Mutating a minibinder against an FCD domain-containing protein

The binder covers a mostly helical surface of an FCD domain-containing protein from Rhodococcus sovatensis, where nonpolar side chains lie beside acidic and basic ones. It is a 75-residue minibinder and meets this surface with its second and third helices. Every structure here, and every gain, loss or tie in binding, is a computational estimate, not a measurement.

Target sequence: MYELRRTLESRGIVRAMEDSTVQHNRRSIEDEVNSWRQLLDSSFESTDVVLMDERFHTTLLAASGNSALTDALRAVNAKVRPVRMLGPMSPEDFREQIGEHIGIGELLLDGKLGDALSALEAHIDSSRDRVIARAEQAASLAGAVRT

Starting binder: HRLARKARRKHDKLQRMVRDGAPFWDIVVQFDSSVVALMELKDAMGDDPELQRTFRELRAGNREVNAILQRALNQ

Co-folded model of the target and the binder:
Amino acid sequence: MYELRRTLESRGIVRAMEDSTVQHNRRSIEDEVNSWRQLLDSSFESTDVVLMDERFHTTLLAASGNSALTDALRAVNAKVRPVRMLGPMSPEDFREQIGEHIGIGELLLDGKLGDALSALEAHIDSSRDRVIARAEQAASLAGAVRT
Amino acid sequence: HRLARKARRKHDKLQRMVRDGAPFWDIVVQFDSSVVALMELKDAMGDDPELQRTFRELRAGNREVNAILQRALNQ
Repeated sequence: MYELRRTLESRGIVRAMEDSTVQHNRRSIEDEVNSWRQLLDSSFESTDVVLMDERFHTTLLAASGNSALTDALRAVNAKVRPVRMLGPMSPEDFREQIGEHIGIGELLLDGKLGDALSALEAHIDSSRDRVIARAEQAASLAGAVRT
Repeated sequence: HRLARKARRKHDKLQRMVRDGAPFWDIVVQFDSSVVALMELKDAMGDDPELQRTFRELRAGNREVNAILQRALNQ
């Protein structure tokens, strides 16, 4: 599922790079970035962060203007969310995620699409290993309980 | 109002599954559903004190179930 997620989200930026008539919706990105800025120095619930992360990524993809890509991403998110809900998040991980989201959004707003693409791909790749480990734990427990 | 009822139904089902010893993965899937419904309530509740009270109650219940799931994962 993460390879598909990476492909879908990268495609949103790439399509804007390839086609000058494709421009990201600025209001949507500004609003999402501002919501993440408001979280700095806040307390947080780790399960809320999973949902807020999904909203960030779907908002960015939707801003590039293809609802079929966004619908596909929502389906991927729904499939991985149960595993992601199991992961704890430290305050330092939370602050890092905030910074990465703000950085990607600001690069898009500044028109630095190549930099935004690189930052987005690095962000997705760093999340992948945590999700794989959780999926293996959950699958092991599901197999054990079946007997 | 409608979101509060949805969130409570999702949470009540979750609590029954935990009480009845449902399979681990089934509980995880229902936990996800309960968390999503609770976020929808959070986004809509504004300053309504009854909705805020419901939100706090269901958030605490979800935290209890999360602790149970974390203990199972760490065994």

Each step makes a pair of mutations in the working design, the best binder so far, and is judged against it. Mutations are always in the binder.

1. Could you assess whether p.Val28Ile with p.Arg59Gly makes a better or a worse binder? Prediction: a worse binder. In the starting design, Val28 on helix 2 rests against target Pro82 and Leu86, while Arg59 on helix 3 forms salt bridges with target Glu45 and Asp48. The variant has no reliable pose. Glycine removes the charge and tends to loosen helices, and isoleucine adds bulk, so either could be responsible.

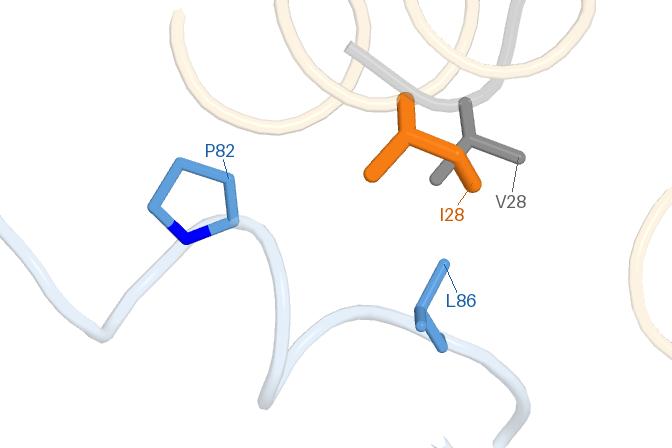
Close-up of p.Val28Ile, with the old side chain gray, the new one orange, and target Pro82 and Leu86 blue. Throughout, dashed lines are the polar contacts of just the one model drawn; some don't hold up in repeat predictions, and the text doesn't count them.

2. Which bin fits p.Phe31Tyr with p.Leu69His: stronger binder, weaker binder, or no change? Prediction: weaker binder. Phe31 on helix 2 lies against target Thr47 and Met85, and Leu69 on helix 3 against target Leu86. The variant cannot be placed with confidence. Both mutations bring polar groups into largely nonpolar contacts, which may be costly without a hydrogen-bonding partner.

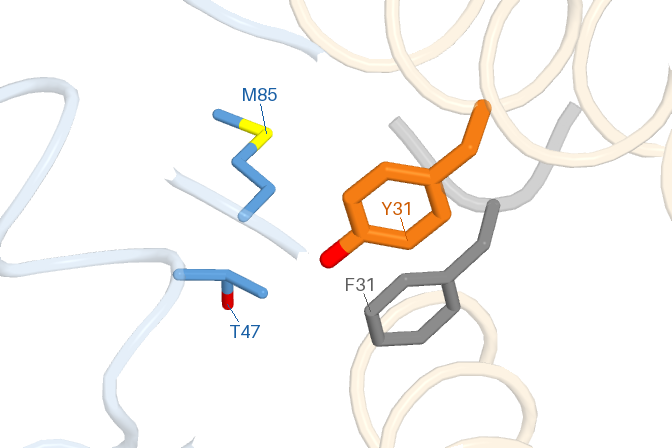
Close-up of p.Phe31Tyr with target Thr47 and Met85.

3. Are p.Asp43Glu and p.Asn66Arg tolerated without loss of affinity? Prediction: yes, and affinity even improves. On helix 3, Asn66 only grazes target Met85, whereas the longer Arg66 hydrogen-bonds to target Ser46 and the backbone of Met85 and Gly87. Binder Phe31 also gains target Leu86, and binder Leu73 gains target Ala138. Position 43 on helix 2 has no steady target contact either way, so arginine is the likelier contributor, though it is not tested alone. Both mutations enter the working design.

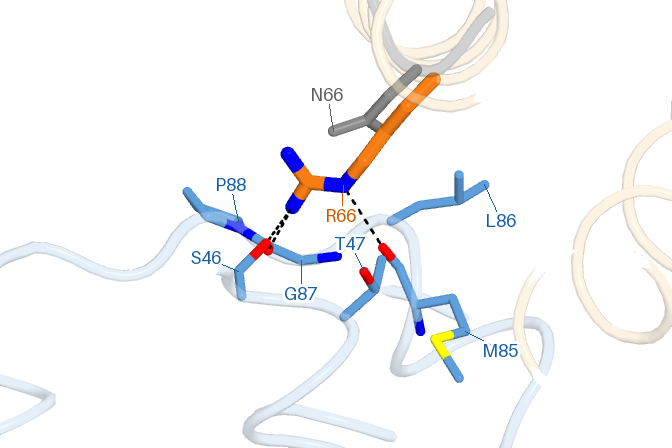
Close-up of p.Asn66Arg with target Ser46, Thr47, Met85, Leu86, Gly87 and Pro88.

4. Up, down, or flat: how does p.Arg66Tyr with p.Leu69Met affect binding? Prediction: down. Tyr66 leans on target Thr47 and keeps the hydrogen bond to the Met85 backbone, but loses those to Ser46 and Gly87. Met69 only brushes target Leu86, where leucine packed against it. The contacts that binder Phe31 and Leu73 gained in step 3 also disappear, so both polar and nonpolar losses may contribute.

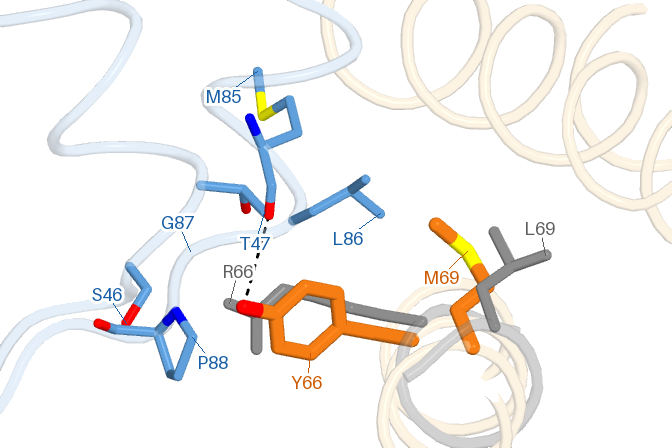
Close-up of p.Arg66Tyr and p.Leu69Met with target Ser46, Thr47 and Met85 through Pro88.

5. Does p.Arg59Val with p.Gln70Met represent an improvement in binding? Prediction: no, a large regression. Valine cannot replace the salt bridges from Arg59 to target Glu45 and Asp48. Methionine lacks the amide with which Gln70, on helix 3, can hydrogen-bond to the backbone of target Leu86. No dependable pose emerges, and the two losses cannot be separated.

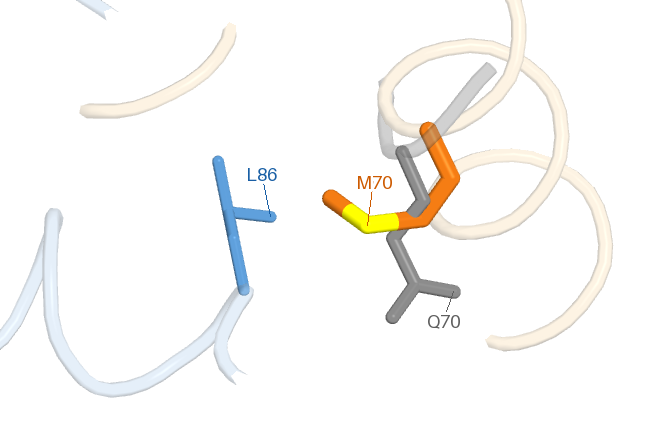
Close-up of p.Gln70Met with target Leu86, the variant overlaid on the earlier design's pose.

6. Would you judge the binder better or worse with p.Arg66Tyr and p.Leu73Phe? Prediction: a much worse binder. In the working design, Leu73 on helix 3 nestles among target Leu86, Gln137, Ala138 and Leu141. The variant's placement is uncertain. A rigid aromatic ring may fit this site poorly, adding to the likely cost of replacing Arg66 and its hydrogen bonds.

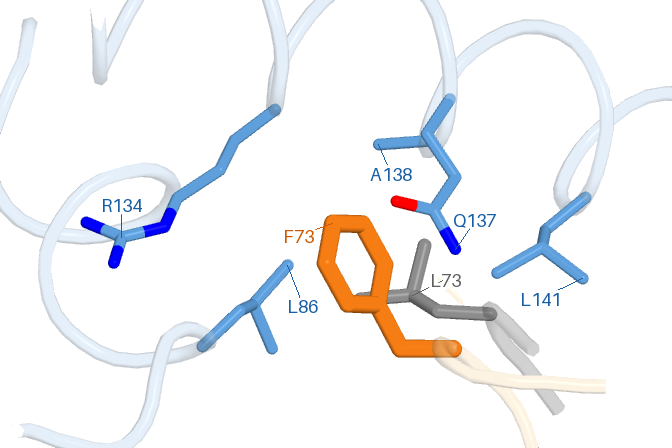
Close-up of p.Leu73Phe with target Leu86, Arg134, Gln137, Ala138 and Leu141.

7. Where does p.Arg53Ala with p.Arg66Tyr belong: stronger, weaker, or unchanged? Prediction: weaker. Position 53 on helix 3 makes no lasting target contact as either residue. Tyr66 lies against target Thr47 and Leu86 but makes none of arginine's hydrogen bonds, and binder Phe31 loses target Leu86. This suggests that packing at position 66 is a poor substitute for hydrogen bonding, although an indirect effect of Ala53 remains possible.

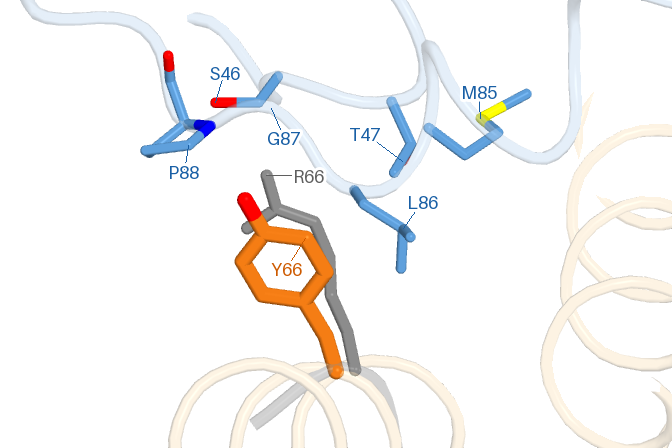
Close-up of p.Arg66Tyr with target Ser46, Thr47 and Met85 through Pro88.

8. Can the binder take p.Arg66Tyr and p.Gln70Met without losing affinity? Prediction: no, affinity is lost. Here Tyr66 merely skims target Met85 through Pro88. Met70 packs against target Leu86 but gives up the hydrogen bond to its backbone, and binder Phe31 again loses Leu86. The exposed backbone along this stretch of the target appears to favor polar partners.

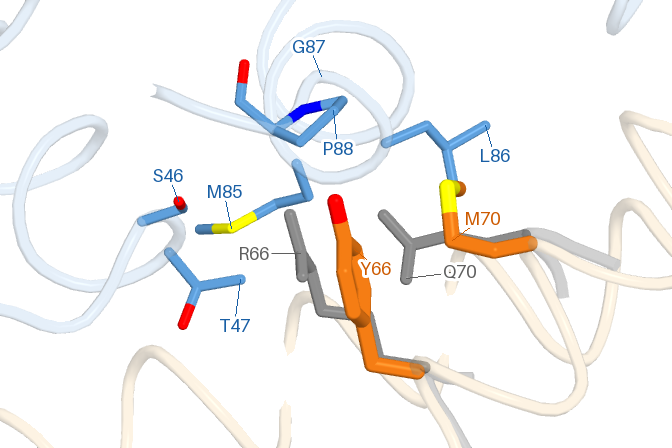
Close-up of p.Arg66Tyr and p.Gln70Met with target Ser46, Thr47 and Met85 through Pro88.

9. Is binding up, down, or flat with p.Asp20Glu and p.Arg59Leu? Prediction: sharply down. Asp20 on helix 1 has no steady target contact, and glutamate preserves its charge. Leucine cannot pair with target Glu45 and Asp48 as Arg59 does, and no trustworthy pose results. Glycine, valine and leucine at position 59 all accompany losses, which points to a need for positive charge, though each comes with another mutation.

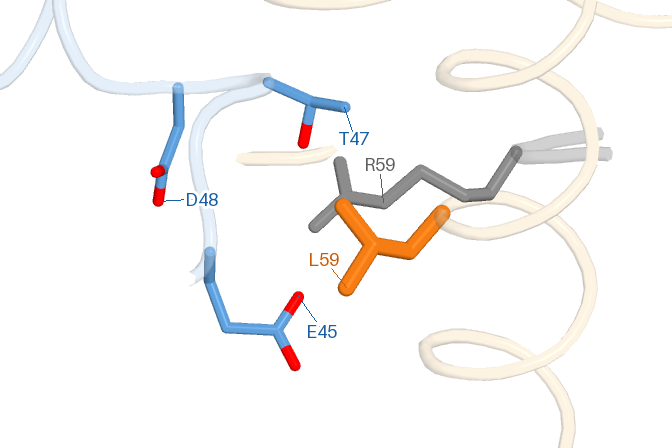
Close-up of p.Arg59Leu with target Glu45, Thr47 and Asp48.

10. Is the variant with p.Gly21Ser and p.Val35Ala an improvement? Prediction: no, a major regression. Val35 on helix 2 sits against target Thr47 and Met85, and alanine may be too small to fill that space. Gly21 makes no regular target contact, but it lies in the loop before helix 2, where glycine's flexibility could matter. With no reliable pose for the variant, both explanations stay open.

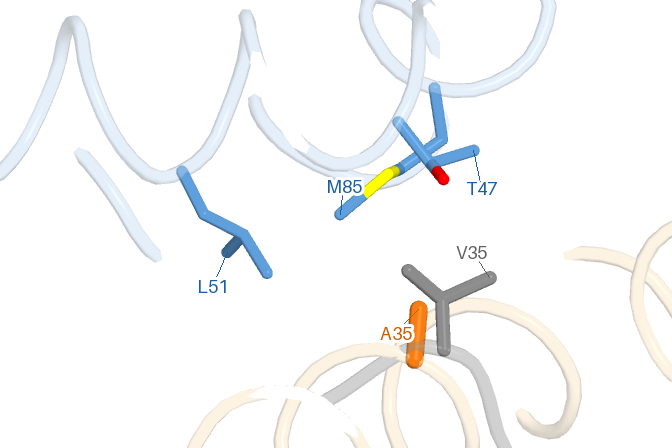
Close-up of p.Val35Ala with target Thr47, Leu51 and Met85.

11. Do p.Arg63Glu and p.Ala72Glu turn this into a better or a worse binder? Prediction: a far worse binder. Both positions are on helix 3, where Arg63 forms a salt bridge with target Glu45 and Ala72 lightly touches target Leu141. The variant finds no convincing placement. Reversing the charge at 63 probably swaps attraction for repulsion, while Glu72 would put a charge beside a nonpolar side chain.

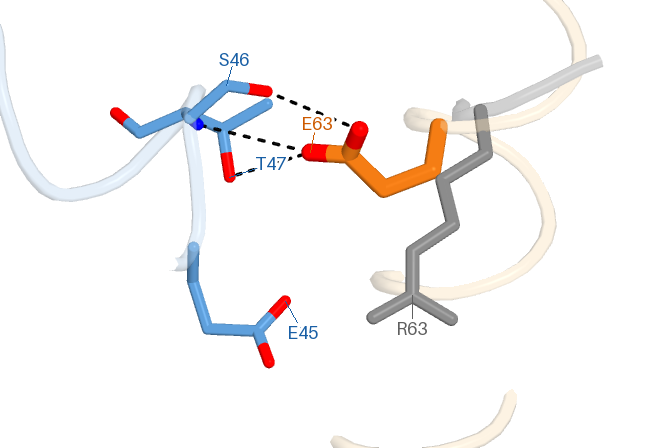
Close-up of p.Arg63Glu with target Glu45, Ser46 and Thr47.

12. How would you sort p.Ala22Val with p.Phe31Tyr: stronger, weaker, or no change? Prediction: much weaker. Loop residue Ala22 has no stable target contact, while Phe31 now touches target Thr47, Met85 and Leu86. The variant's pose is unresolved. As in step 2, tyrosine's hydroxyl may suit this patch poorly, though a branched valine could also disturb the loop.

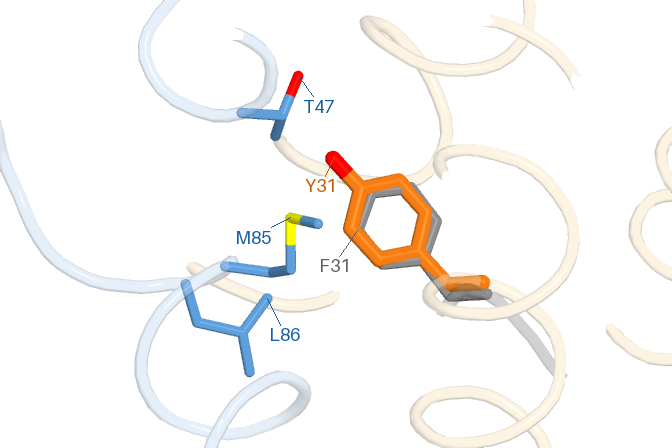
Close-up of p.Phe31Tyr with target Thr47, Met85 and Leu86.

13. Is affinity preserved with p.Phe31Tyr and p.Val35His? Prediction: no, it falls steeply. Phe31 and Val35 sit a helical turn apart and share target Thr47 and Met85. Both replacements are larger and more polar, and the variant cannot be positioned reliably. Since alanine at 35 also accompanies a large loss, that position may need a nonpolar side chain near valine's size.

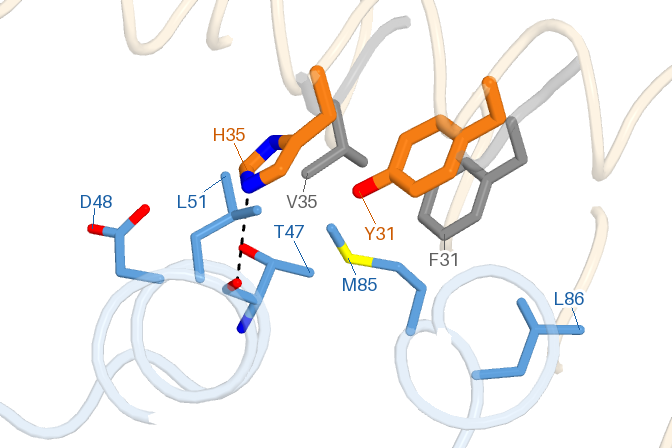
Close-up of p.Val35His and p.Phe31Tyr with target Thr47, Asp48, Leu51, Met85 and Leu86.

14. Up, down, or flat: what do p.Phe24Tyr and p.Arg66Asp do to binding? Prediction: far down. Phe24, early in helix 2, rests on target Leu141, and tyrosine adds a hydroxyl there. Aspartate is short and acidic, so it cannot donate hydrogen bonds to target Ser46 and the Met85 and Gly87 backbone as Arg66 can. No credible pose is available to show which mutation matters more.

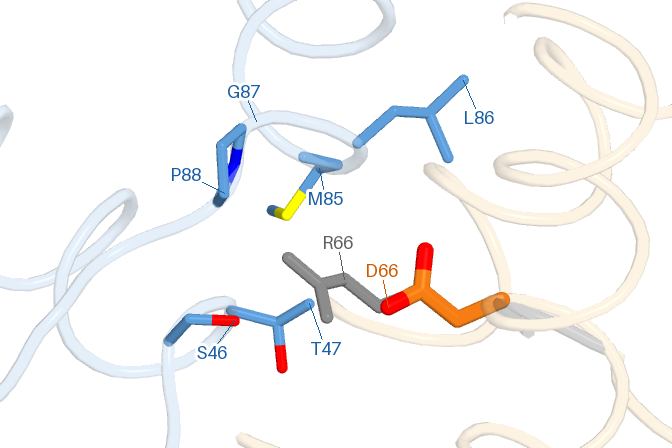
Close-up of p.Arg66Asp with target Ser46, Thr47 and Met85 through Pro88, the variant overlaid on the earlier design's pose.

15. Does p.Asp20Asn with p.Phe24Val improve binding to the target? Prediction: no; binding is about the same. Position 20 still has no steady target contact, and Val24 packs against target Leu141 as phenylalanine does. Binder Leu73 loses target Leu86 at little apparent cost. An aromatic ring at 24 therefore seems dispensable in this design, but the mutations are not carried forward.

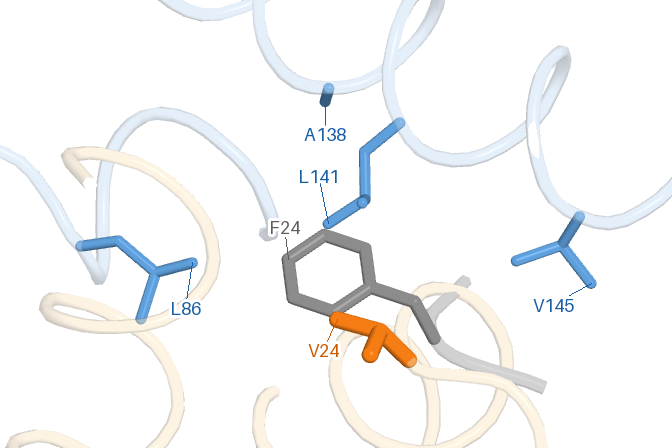
Close-up of p.Phe24Val with target Leu86, Ala138, Leu141 and Val145.

16. Could you assess whether p.Val28Ala with p.Asp32Ser makes a better or a worse binder? Prediction: a far better binder. Ala28 only grazes target Pro82, where valine packed against Pro82 and Leu86. Ser32, a turn further along helix 2, still touches target Arg81 and Pro82 but lacks aspartate's salt bridge to Arg81. Binder Val36 gains target Leu51, while binder Arg63 stops packing against target Glu45 and binder Leu73 leaves target Leu141. These contacts do not readily explain the gain. Smaller side chains may let helix 2 settle more comfortably, but neither mutation is tested alone. Both join the working design.

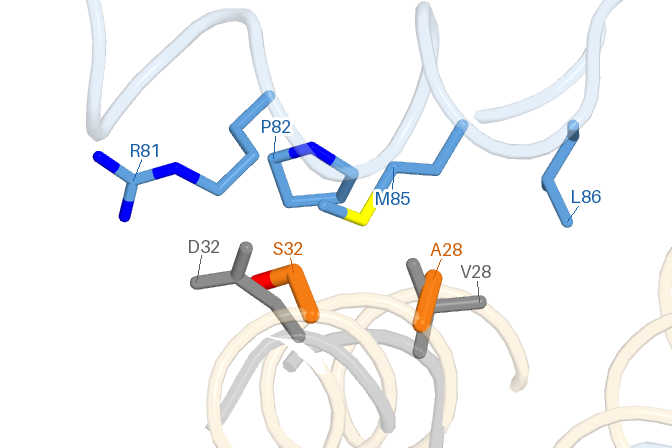
Close-up of p.Asp32Ser and p.Val28Ala with target Arg81, Pro82, Met85 and Leu86.

17. Which bin takes p.Gly21Leu with p.Phe24Ile: stronger, weaker, or no change? Prediction: much weaker. In the updated working design, Gly21 brushes target Ala144 and Val145. Phe24 contacts target Ala138, Leu141 and Val145, and its backbone hydrogen-bonds to that of target Gly143. The variant has no dependable pose. Valine at 24 is tolerated in step 15 and serine at 21 accompanies a large loss, so glycine's removal is a plausible cause, though position 24 now has more to lose.

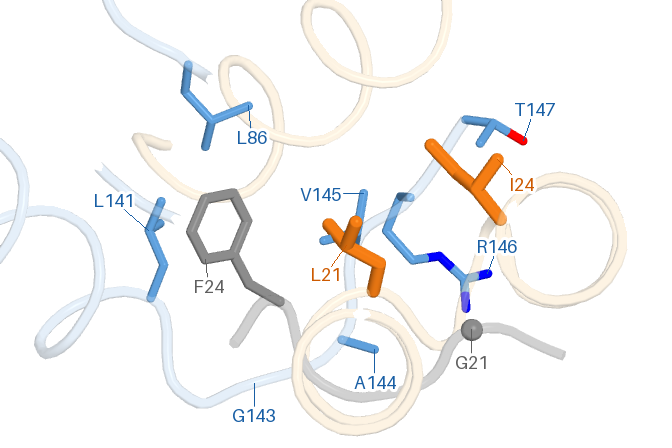
Close-up of p.Phe24Ile and p.Gly21Leu with target Leu86, Leu141 and Gly143 through Thr147, the variant overlaid on the earlier design's pose.

The best design overall comes from step 16 and carries p.Val28Ala, p.Asp32Ser, p.Asp43Glu and p.Asn66Arg. It is predicted to bind far better than the starting binder, and its interface is modelled with confidence.

Final binder: HRLARKARRKHDKLQRMVRDGAPFWDIAVQFSSSVVALMELKEAMGDDPELQRTFRELRAGNREVRAILQRALNQ

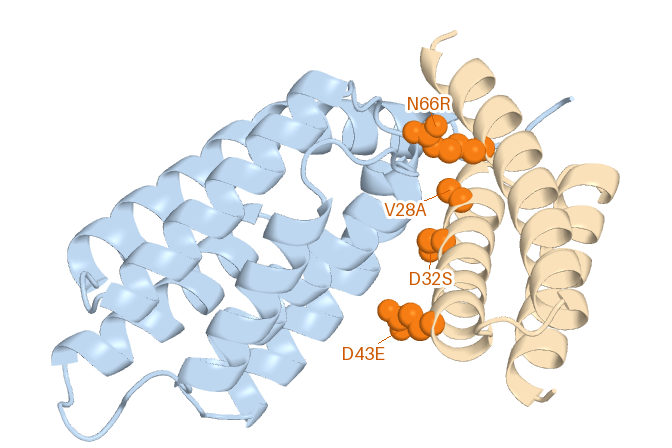
The whole final complex, with the target pale blue, the binder pale orange, and side chains that differ from the start as orange spheres.

What does this target want from a binder? The predictions favor positive charge facing target Glu45 and Asp48, supplied by binder Arg59, Arg63 and the untested Lys42. They also favor long hydrogen-bond donors, binder Arg66 and Gln70, for target Ser46 and the backbone from Met85 to Gly87.

For packing, they favor binder Phe31 and Val35 against target Thr47 and Met85, and leucines at binder 69 and 73 around target Leu86. Binder Phe24 covers target Ala138, Leu141 and Val145, and binder Trp25, Val36 and Met39 add nonpolar contacts that no step probes. Near target Arg81 and Pro82, the small pair of binder Ala28 and Ser32 is preferred, even at the price of a salt bridge.

The predictions argue against uncharged residues at binder position 59, acids at 63 or 66, tyrosine at 31 or 66, a different size at 35, extra bulk at 73, and replacing Gly21. Because the mutations all come in pairs, each single-position preference remains an inference.